User: The target is a putative transmembrane protein from Rhodobacterales, possibly just one domain of it: MDLWSWRMRGGANDEIIAKYTEATERAAQGEFDSWADEPIGRLALIILLDQFPRTVWAGTAKAYAQDPKALHLCLEGLENGHFDALENVWFKSVFKLPMEHCECPNHLANLDRVIAIADQIKEDAPDNLKDVYEFAAGQPRKHRAVIAQFGRHSHRNEVLGRISTPAELDYISKGIFPHEVELKI

The starting minibinder is: RRRLTLEDLQDLVDVYEESLRSGSGVSPSEAARRIREILDRSEEFSEEDLIYRIIARLLLFIFLFIPF

Predicted complex (target, then binder):
């Protein structure tokens, strides 16, 4: 099974749940907050607050509960030099994800900013990887379109106990499934 | 067993990124196998090891298409 097929069949999810549920709970409790003192530690903490909860607590409101904290860490890291200190563009691509994900009051402004960041990451990427990071820069644009239209990530409505509007129901029923074509893996 | 270093992590990212490049000699399955082997050989947790292992685990996940 190739890496893409393994991911789509939930292989990465099982491993994260088996090995990282306790760390994800501890991060949510603030036990790793000092990791944010260094750029690479901040990145790991963002992952534990933004990425792993979506797997560990999939299908519940807890999947999104740490998004504001992950966003704060991200925005602080953009201002204090931690983002810029990350040498690898892949690290930067992960670091910025809370700006795409957090349904916070300034979500559209954060999406405009993160689109610019994603475009810069593509420009900074090695030449042979620019197509990879150009495809990646399409993702915050897709998220922005949803937020501009509905003010929220409508796919979360059921899990969050939110009543969808008729327009949102139509969008949800007709949305392209998450396995959109990626760059060849 | 040995500790993961930042250099090890950067090497793992390079393997992952190469597996995404069209015409590469590294398949995604081979990249995933190499990442898992390095993670399995590394020491159990200190806080620094946990930091690097968390980042490396995400390489085995589709980070660009996070479920919303």
């Amino acid at each position: 099974m190739d890496l893409w097929s393994w991911r789509m069949r939930g292989g990465a999810n099982d491993e994260i749940i088996a090995k990282y549920t306790e760390a994800t709970e501890r991060a949510a409790q603030g036990e790793f907050d000092s990791w944010a003192d260094e750029p690479i530690g901040r990145l790991a903490l963002i992952i534990l607050l933004d990425q792993f909860p979506r797997t560990v607590w999939a299908g519940t409101a807890k999947a999104y509960a740490q998004d504001p904290k992950a966003l704060h860490l991200c925005l602080e890291g953009l201002e204090n030099g931690h983002f810029d200190a990350l040498e690898n563009v892949w690290f930067k691509s992960v670091f910025k994800l809370p700006m795409e994900h957090c349904e916070c009051p300034n979500h559209l402004a954060n999406l405009d900013r993160v689109i610019a960041i994603a475009d810069q990451i593509k420009e900074d990427a090695p030449d042979n990887l620019k197509d990879v990071y150009e495809f990646a820069a399409g993702q915050p644009r897709k998220h922005r379109a949803v937020i501009a239209q509905f003010g929220r990530h409508s796919h979360r409505n059921e899990v969050l106990g939110r009543i969808s509007t008729p327009a949102e129901l139509d969008y949800i029923s007709k949305g392209i499934f998450p396995h959109e074509v990626e760059l060849k893996i | 067993r040995r500790r993961l270093t930042l250099e090890d992590l950067q090497d793992l990212v390079d393997v992952y990124e190469e597996s995404l490049r069209s015409g590469s000699g590294v398949s995604p399955s081979e990249a995933a196998r190499r990442i898992r082997e390095i993670l399995d050989r590394s020491e159990e947790f200190s806080e620094e090891d946990l930091i690097y292992r968390i980042i490396a685990r995400l390489l085995l996940f589709i980070f660009l298409f996070i479920p919303f």

Advisor: All structures here, and all verdicts on whether binding rises, falls or holds, are computed rather than measured.

User: Could the binder swaps p.Ser29Glu/p.Leu58Phe/p.Pro67Phe weaken the interaction?

Advisor: Unlikely; they are predicted to strengthen it, so this becomes the parent, the design later rounds build on. The binder shifts, and its Phe58 keeps leucine's contacts with target Ile47, Gln51, Trp90 and Val94 while adding Phe52. A larger ring plausibly fills this mostly nonpolar pocket better, though the swaps share the credit. Glu29 sits near the target's like-charged Asp2, and Phe67 finds no lasting partner.

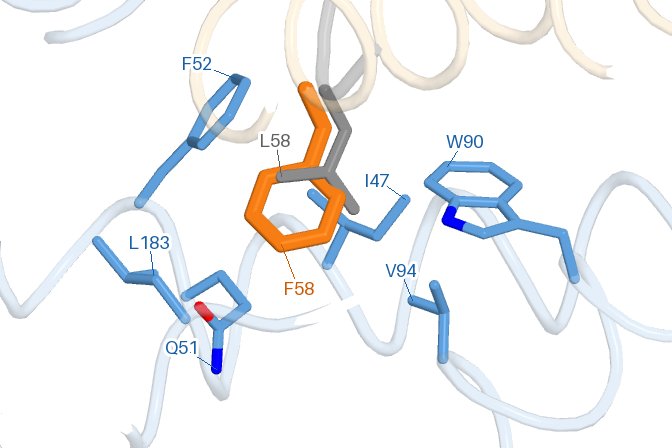
Binder p.Leu58Phe by target Phe52 and Trp90, with the old side chain gray, the new orange and target residues blue. Only one of the repeated predictions is pictured each time, with dashes for its possible hydrogen bonds; the text follows the consensus of the predictions, so the two can differ.

User: Would replacing the parent with p.Tyr16Glu/p.Leu20Phe/p.Ile54Leu improve our hit?

Advisor: No, a predicted setback. Glu16 trades packing on target Trp90 for a salt bridge with Arg7. Phe20 only grazes target Val132 and loses Ile185, while Leu54, in the third helix, loses target Trp35. Poorer nonpolar fit may outweigh the new charge pair.

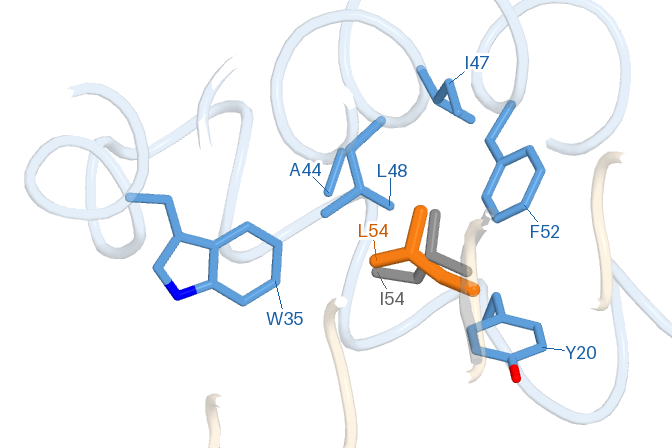
Binder p.Ile54Leu among target Tyr20, Trp35 and Phe52.

User: Where does p.Tyr16Arg/p.Leu64Asn stand relative to the parent?

Advisor: Ahead in the predictions, making it the new parent. Arg16 only brushes target Trp90, so tyrosine's packing there seems dispensable. In the tail, Leu64 had little contact, whereas Asn64 forms a backbone-to-backbone hydrogen bond with target Leu183. Binder Phe61, Phe63 and Phe65 also gain packing, suggesting a better-seated tail.

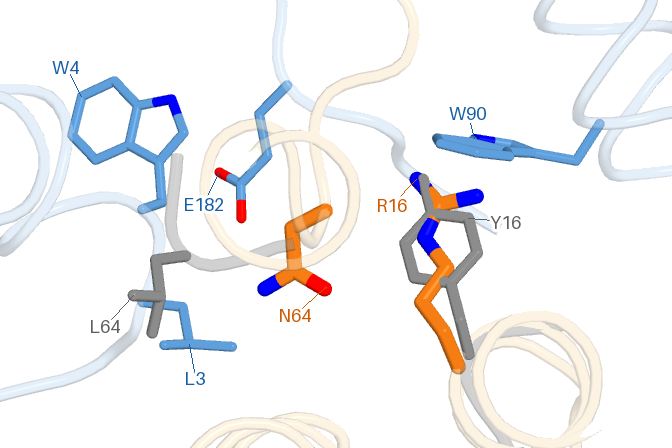
Binder p.Leu64Asn/p.Tyr16Arg near target Trp4 and Trp90, with the old binder overlaid on the new pose.

User: Is p.Val13Ala/p.Phe61Gly deleterious to binding?

Advisor: Yes, it is predicted to be, so the parent stays. Ala13 keeps target Phe91 but no longer reaches Trp90. Phe61 lay against target Arg7, Ala12 and Ile16; glycine scarcely meets Ala12, and the binder shifts. Both swaps remove nonpolar bulk, and glycine may also loosen the third helix.

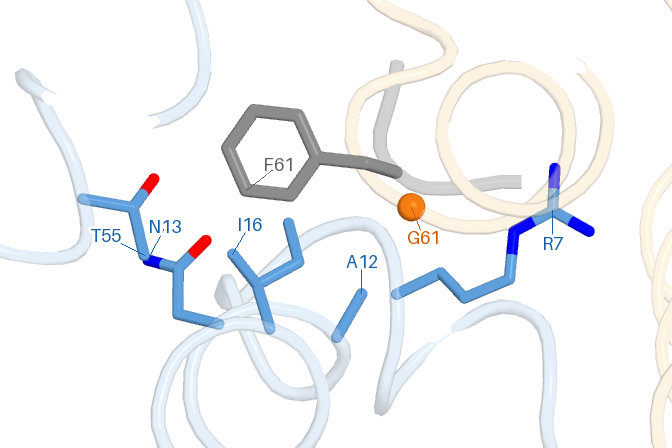
Binder p.Phe61Gly beside target Arg7, Ala12 and Ile16.

User: Is p.Arg21Thr/p.Phe61Trp harmful or helpful?

Advisor: Neither, according to the predictions, and it isn't carried forward. Thr21 loosens arginine's contact with target Asn128. Trp61 gives up target Arg7 but still covers Ala12 and Ile16, and hydrogen-bonds to Asn13. Another large, mostly nonpolar ring apparently serves here.

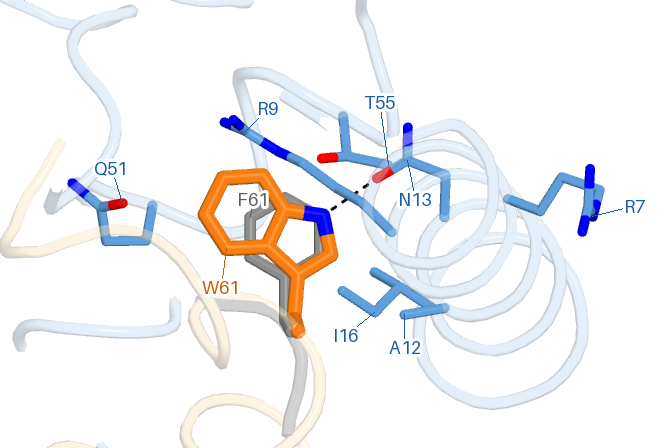
Binder p.Phe61Trp beside target Ala12, Asn13 and Ile16.

User: I only have budget for improvements. Does p.Phe65Ser/p.Ile66Pro qualify?

Advisor: It qualifies; predicted binding goes up, and this becomes the parent. Ser65 sheds most of phenylalanine's packing on target Trp4, Arg7 and Glu182, but binder Asn64 now rests on Trp4. Pro66 keeps target Leu183 and exchanges Ala136 for Phe135 and Gln139. Proline restricts the backbone and may steady the tail, though its effect can't be separated from serine's.

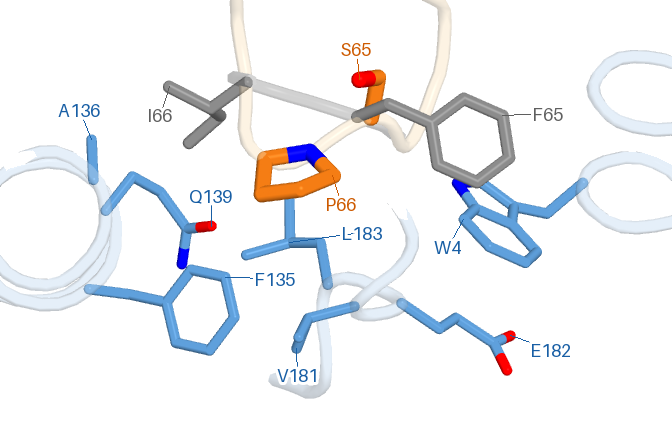
Binder p.Ile66Pro/p.Phe65Ser near target Trp4, Phe135, Gln139 and Leu183.

User: Could p.Arg41Glu/p.Leu59Ile weaken the interaction?

Advisor: Yes, it likely does. Position 41 has no stable target contact either way, and Ile59 meets target Trp90 as leucine did, so the direct contacts explain little. Nearby, binder Ile55 loses Trp90 and Phe58 loses target Phe52, perhaps because a beta-branched residue disturbs their helix.

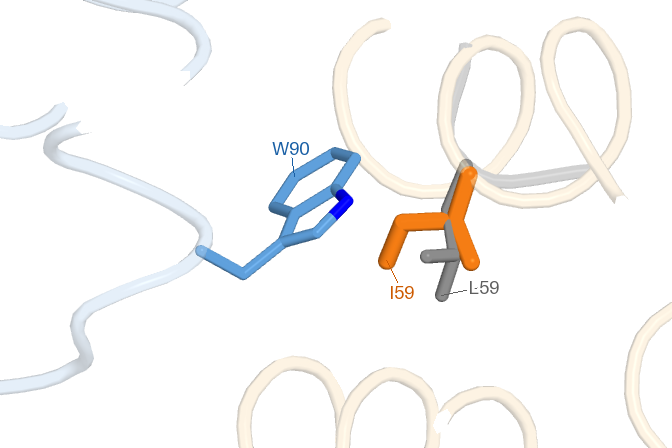
Binder p.Leu59Ile against target Trp90.

User: Would p.Glu18Met/p.Tyr52His/p.Phe61Tyr improve on the parent?

Advisor: No, it is a computed step back. Met18 loses a faint contact with target Asn128, His52 retains little of tyrosine's packing on Ile40, and Tyr61 trades Ile16 for Asn13. The salt bridge from binder Arg36 to target Glu15 also goes. Reduced cover of those isoleucines is a plausible cause.

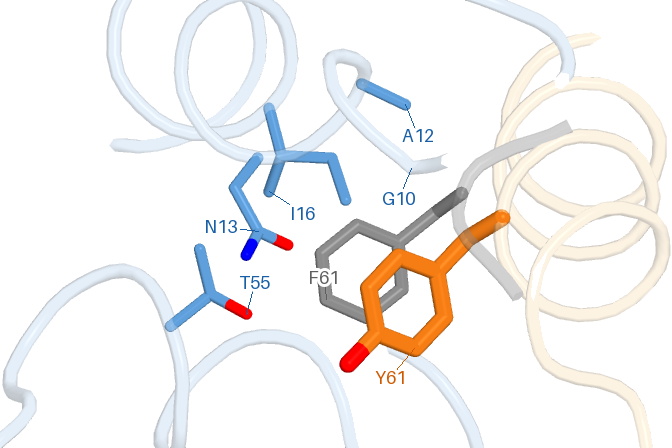
Binder p.Phe61Tyr near target Ala12, Asn13 and Ile16.

User: How does p.Gln10Glu/p.Arg57Val compare with the parent?

Advisor: It is predicted to fall behind. Glu10 lies on target Phe91 as glutamine did. Arg57, in the third helix, paired its charge with target Glu15 and laid its long chain against Ile16, Tyr20 and Phe52. Short, uncharged valine loses Glu15 and Phe52, making it the likelier culprit.

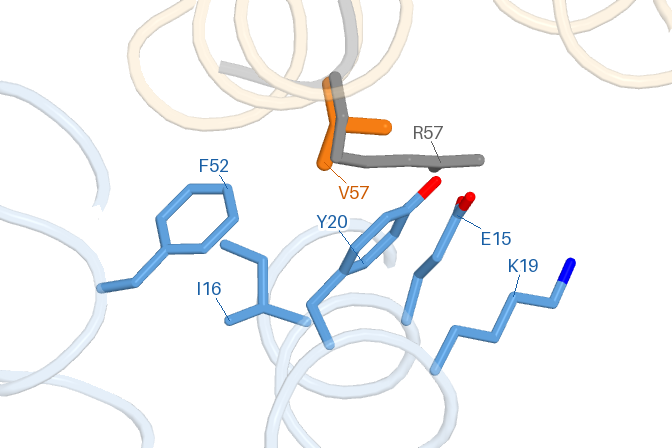
Binder p.Arg57Val near target Glu15, Tyr20 and Phe52.

User: Is p.Ser22Pro/p.Ile62Ser deleterious?

Advisor: No, it is predicted to be neutral, so the parent stands. Pro22, in a loop, firms up a marginal contact with target Ile185, while Ser62 largely lets go of Trp90. The changes may cancel, or both may matter little.

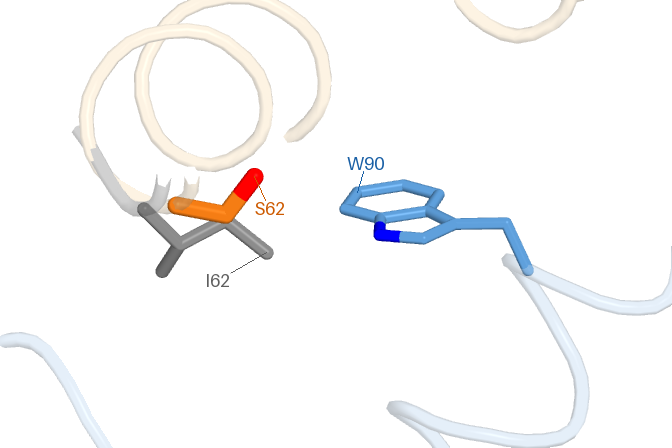
Binder p.Ile62Ser beside target Trp90.

User: Does p.Glu17Asn/p.Phe45Arg harm or help?

Advisor: Neither, as modelled, and it is set aside. In the first helix, Asn17 loses packing on target Tyr133 but keeps the hydrogen bond to it and the contact with Leu129, so a negative charge seems unnecessary. Loop position 45 stays clear of the target.

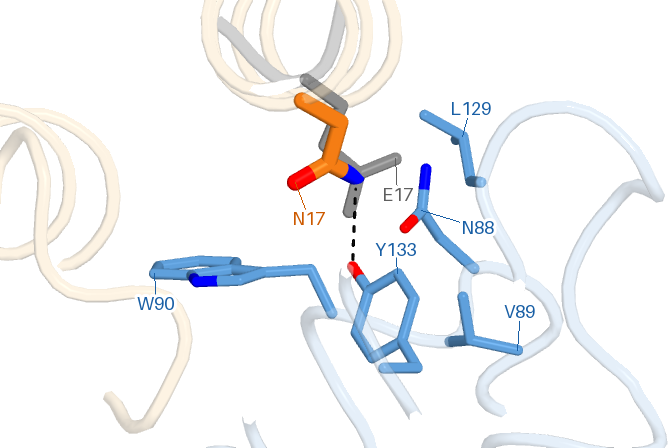
Binder p.Glu17Asn near target Leu129 and Tyr133.

User: If I only pay for gains, does p.Gln10Glu/p.Ile62Ser qualify?

Advisor: It doesn't; predicted binding is flat. Glu10 preserves the contact with target Phe91, and Ser62 again hardly reaches Trp90. Both seem tolerated, which points further to Val57 as the earlier problem.

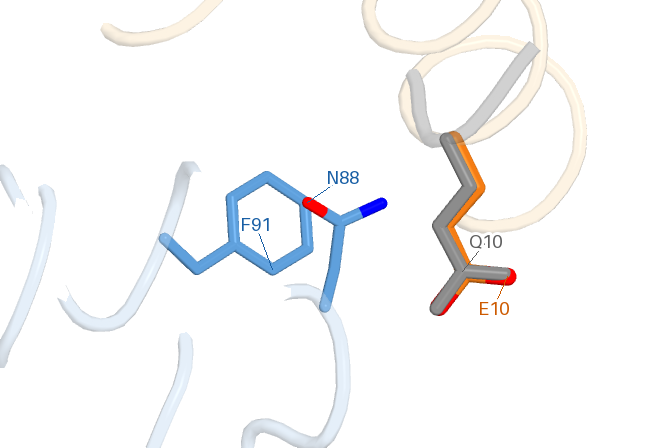
Binder p.Gln10Glu near target Asn88 and Phe91.

User: Could p.Glu17Asn/p.Arg57Val weaken binding?

Advisor: Yes, that is the prediction. Asn17 keeps glutamate's contacts with target Leu129 and Tyr133, while Val57 holds only Tyr20, losing Ile16, Phe52 and the Glu15 salt bridge. Valine has now fared worse alongside two otherwise tolerated swaps, which implicates the loss of arginine.

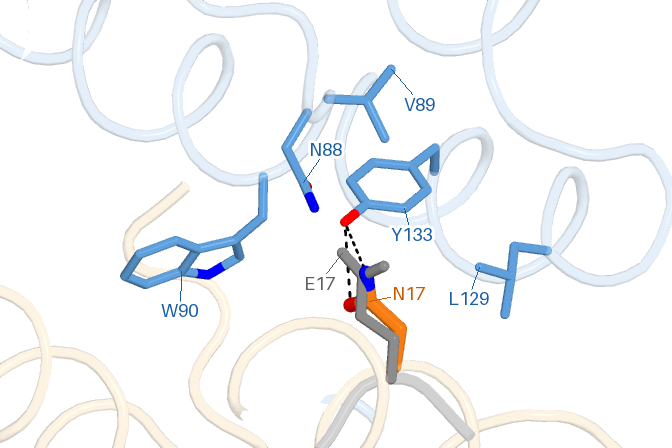
Binder p.Glu17Asn beside target Trp90, Leu129 and Tyr133.

User: Would switching to p.Leu59Ile/p.Phe61Gln improve our hit?

Advisor: No, expect a setback. Gln61 keeps target Ile16 and gains hydrogen bonds with Arg7, Asn13 and Thr55, but loses Ala12. Ile59 still meets target Trp90, yet binder Ile55 again loses it. Polar bonds may not replace a ring's packing, though Ile59 could equally be responsible.

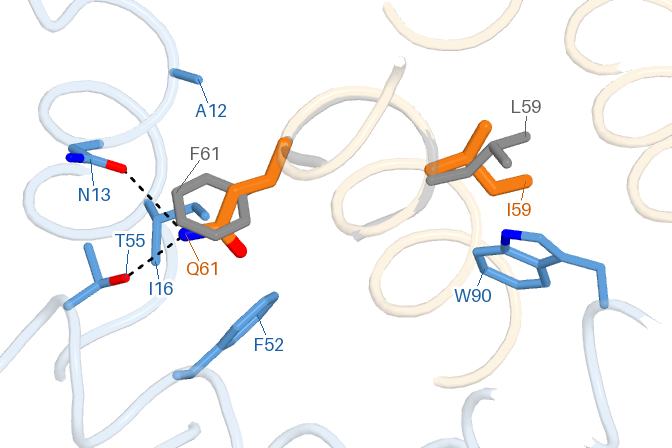
Binder p.Phe61Gln/p.Leu59Ile near target Asn13, Ile16, Thr55 and Trp90.

User: Where does p.Arg36Asn/p.Ile51Lys stand?

Advisor: Behind the parent, computationally. Asn36, in the second helix, exchanges the salt bridge with target Glu15 for contact with Leu3. Lys51 keeps target Trp35, Gly41 and Ala44 but loses Ile40, and brings a charge to a nonpolar patch. Either could be costly.

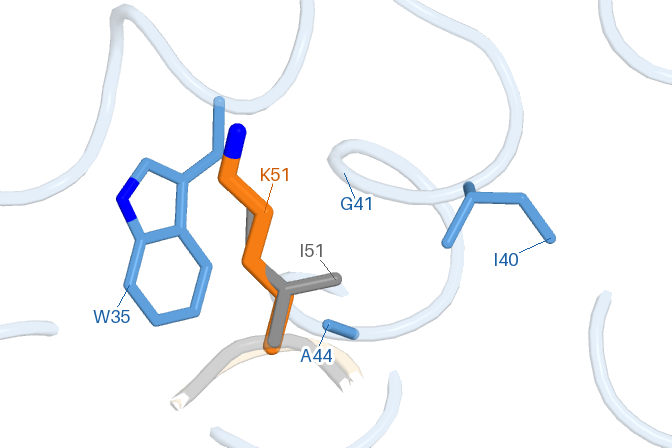
Binder p.Ile51Lys among target Trp35, Ile40, Gly41 and Ala44.

User: Is p.Arg57Phe/p.Phe58Val deleterious?

Advisor: Yes, in the predictions. Phe57 keeps arginine's packing and adds target Trp6, but cannot form a salt bridge with Glu15. The smaller Val58 loses target Gln51 and Val94, and the binder shifts. Extra aromatic contact apparently cannot offset a lost charge pair and an underfilled pocket.

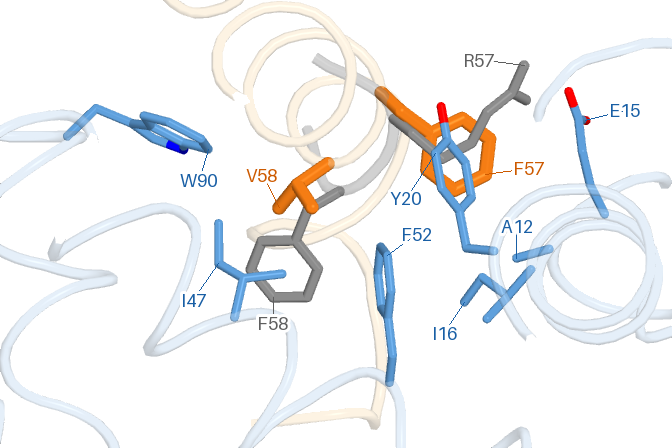
Binder p.Arg57Phe/p.Phe58Val near target Glu15, Tyr20, Phe52 and Trp90.

User: Is p.Ile51Leu/p.Arg53Ile harmful or helpful?

Advisor: Harmful, the predictions suggest. Leu51 meets the same target residues as isoleucine, and position 53 only skims target Tyr20 either way. However, binder Ile54 loses target Trp35 and Ala44, hinting that side-chain shape affects how neighbors sit.

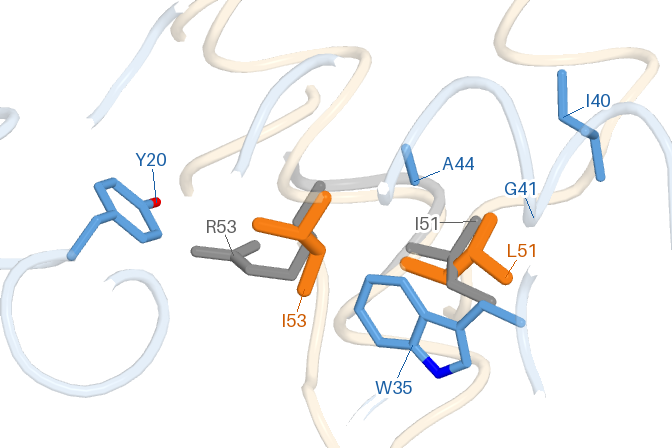
Binder p.Ile51Leu/p.Arg53Ile near target Tyr20, Trp35 and Ile40.

User: Does p.Ile55Arg/p.Ser65Gly earn a place in a budget reserved for improvements?

Advisor: It doesn't; predicted binding drops sharply, and the binder can't be placed reliably, so its new contacts are unknown. Ile55 nestled among target Ile40, Leu43, Ala44 and Trp90, whereas Ser65 only grazed Trp4 and Leu183. Forcing a long, charged arginine into that nonpolar site is the likelier cause.

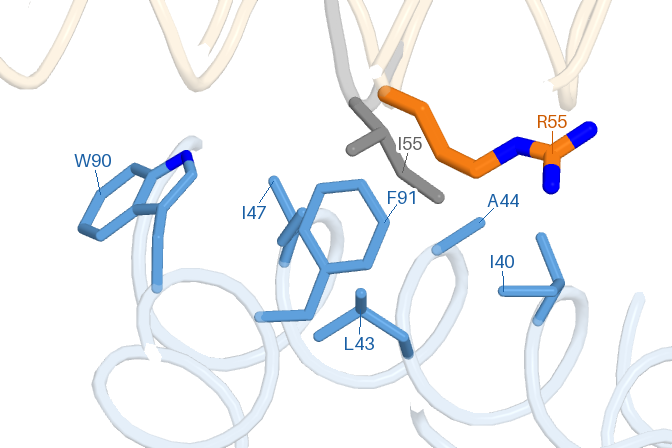
Binder p.Ile55Arg with target Ile40, Leu43, Ala44 and Trp90.

User: Which design is best overall?

Advisor: The parent from round six, carrying p.Tyr16Arg/p.Ser29Glu/p.Leu58Phe/p.Leu64Asn/p.Phe65Ser/p.Ile66Pro/p.Pro67Phe. It is predicted to bind far better than the start, with a confidently modelled interface.

Its sequence is: RRRLTLEDLQDLVDVREESLRSGSGVSPEEAARRIREILDRSEEFSEEDLIYRIIARFLLFIFNSPFF

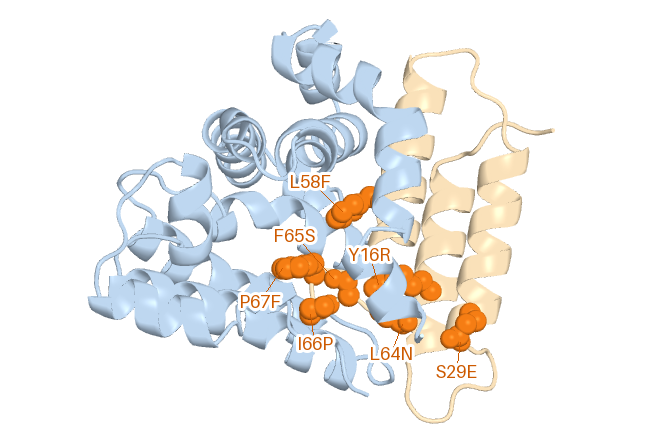
The final complex, with the target pale blue, the binder pale orange and side chains differing from the start as orange spheres.

User: What does this target want from a binder?

Advisor: The predictions favor a nonpolar face on the binder's third helix: isoleucines at 51, 54 and 55 against the target surface around Trp35, Ile40 and Ala44, Phe58 between target Phe52 and Trp90, and Leu59 on Trp90. Position 61 suits phenylalanine or tryptophan over target Ala12 and Ile16.

At the edges, they favor binder Arg57, and possibly Arg36, pairing with target Glu15, and a hydrogen-bonding residue at 17 for target Tyr133. Binder Val13 covers target Trp90 and Phe91, and the preferred tail sets Asn64 on target Trp4 and Pro66 by Phe135 and Leu183. Binder positions 10 and 62 appear more forgiving.

Since swaps came in groups, individual effects remain inferences, but the predictions argue against charges at 51 or 55, smaller residues at 58 or 61, losing Arg57, and even leucine–isoleucine exchanges in the core.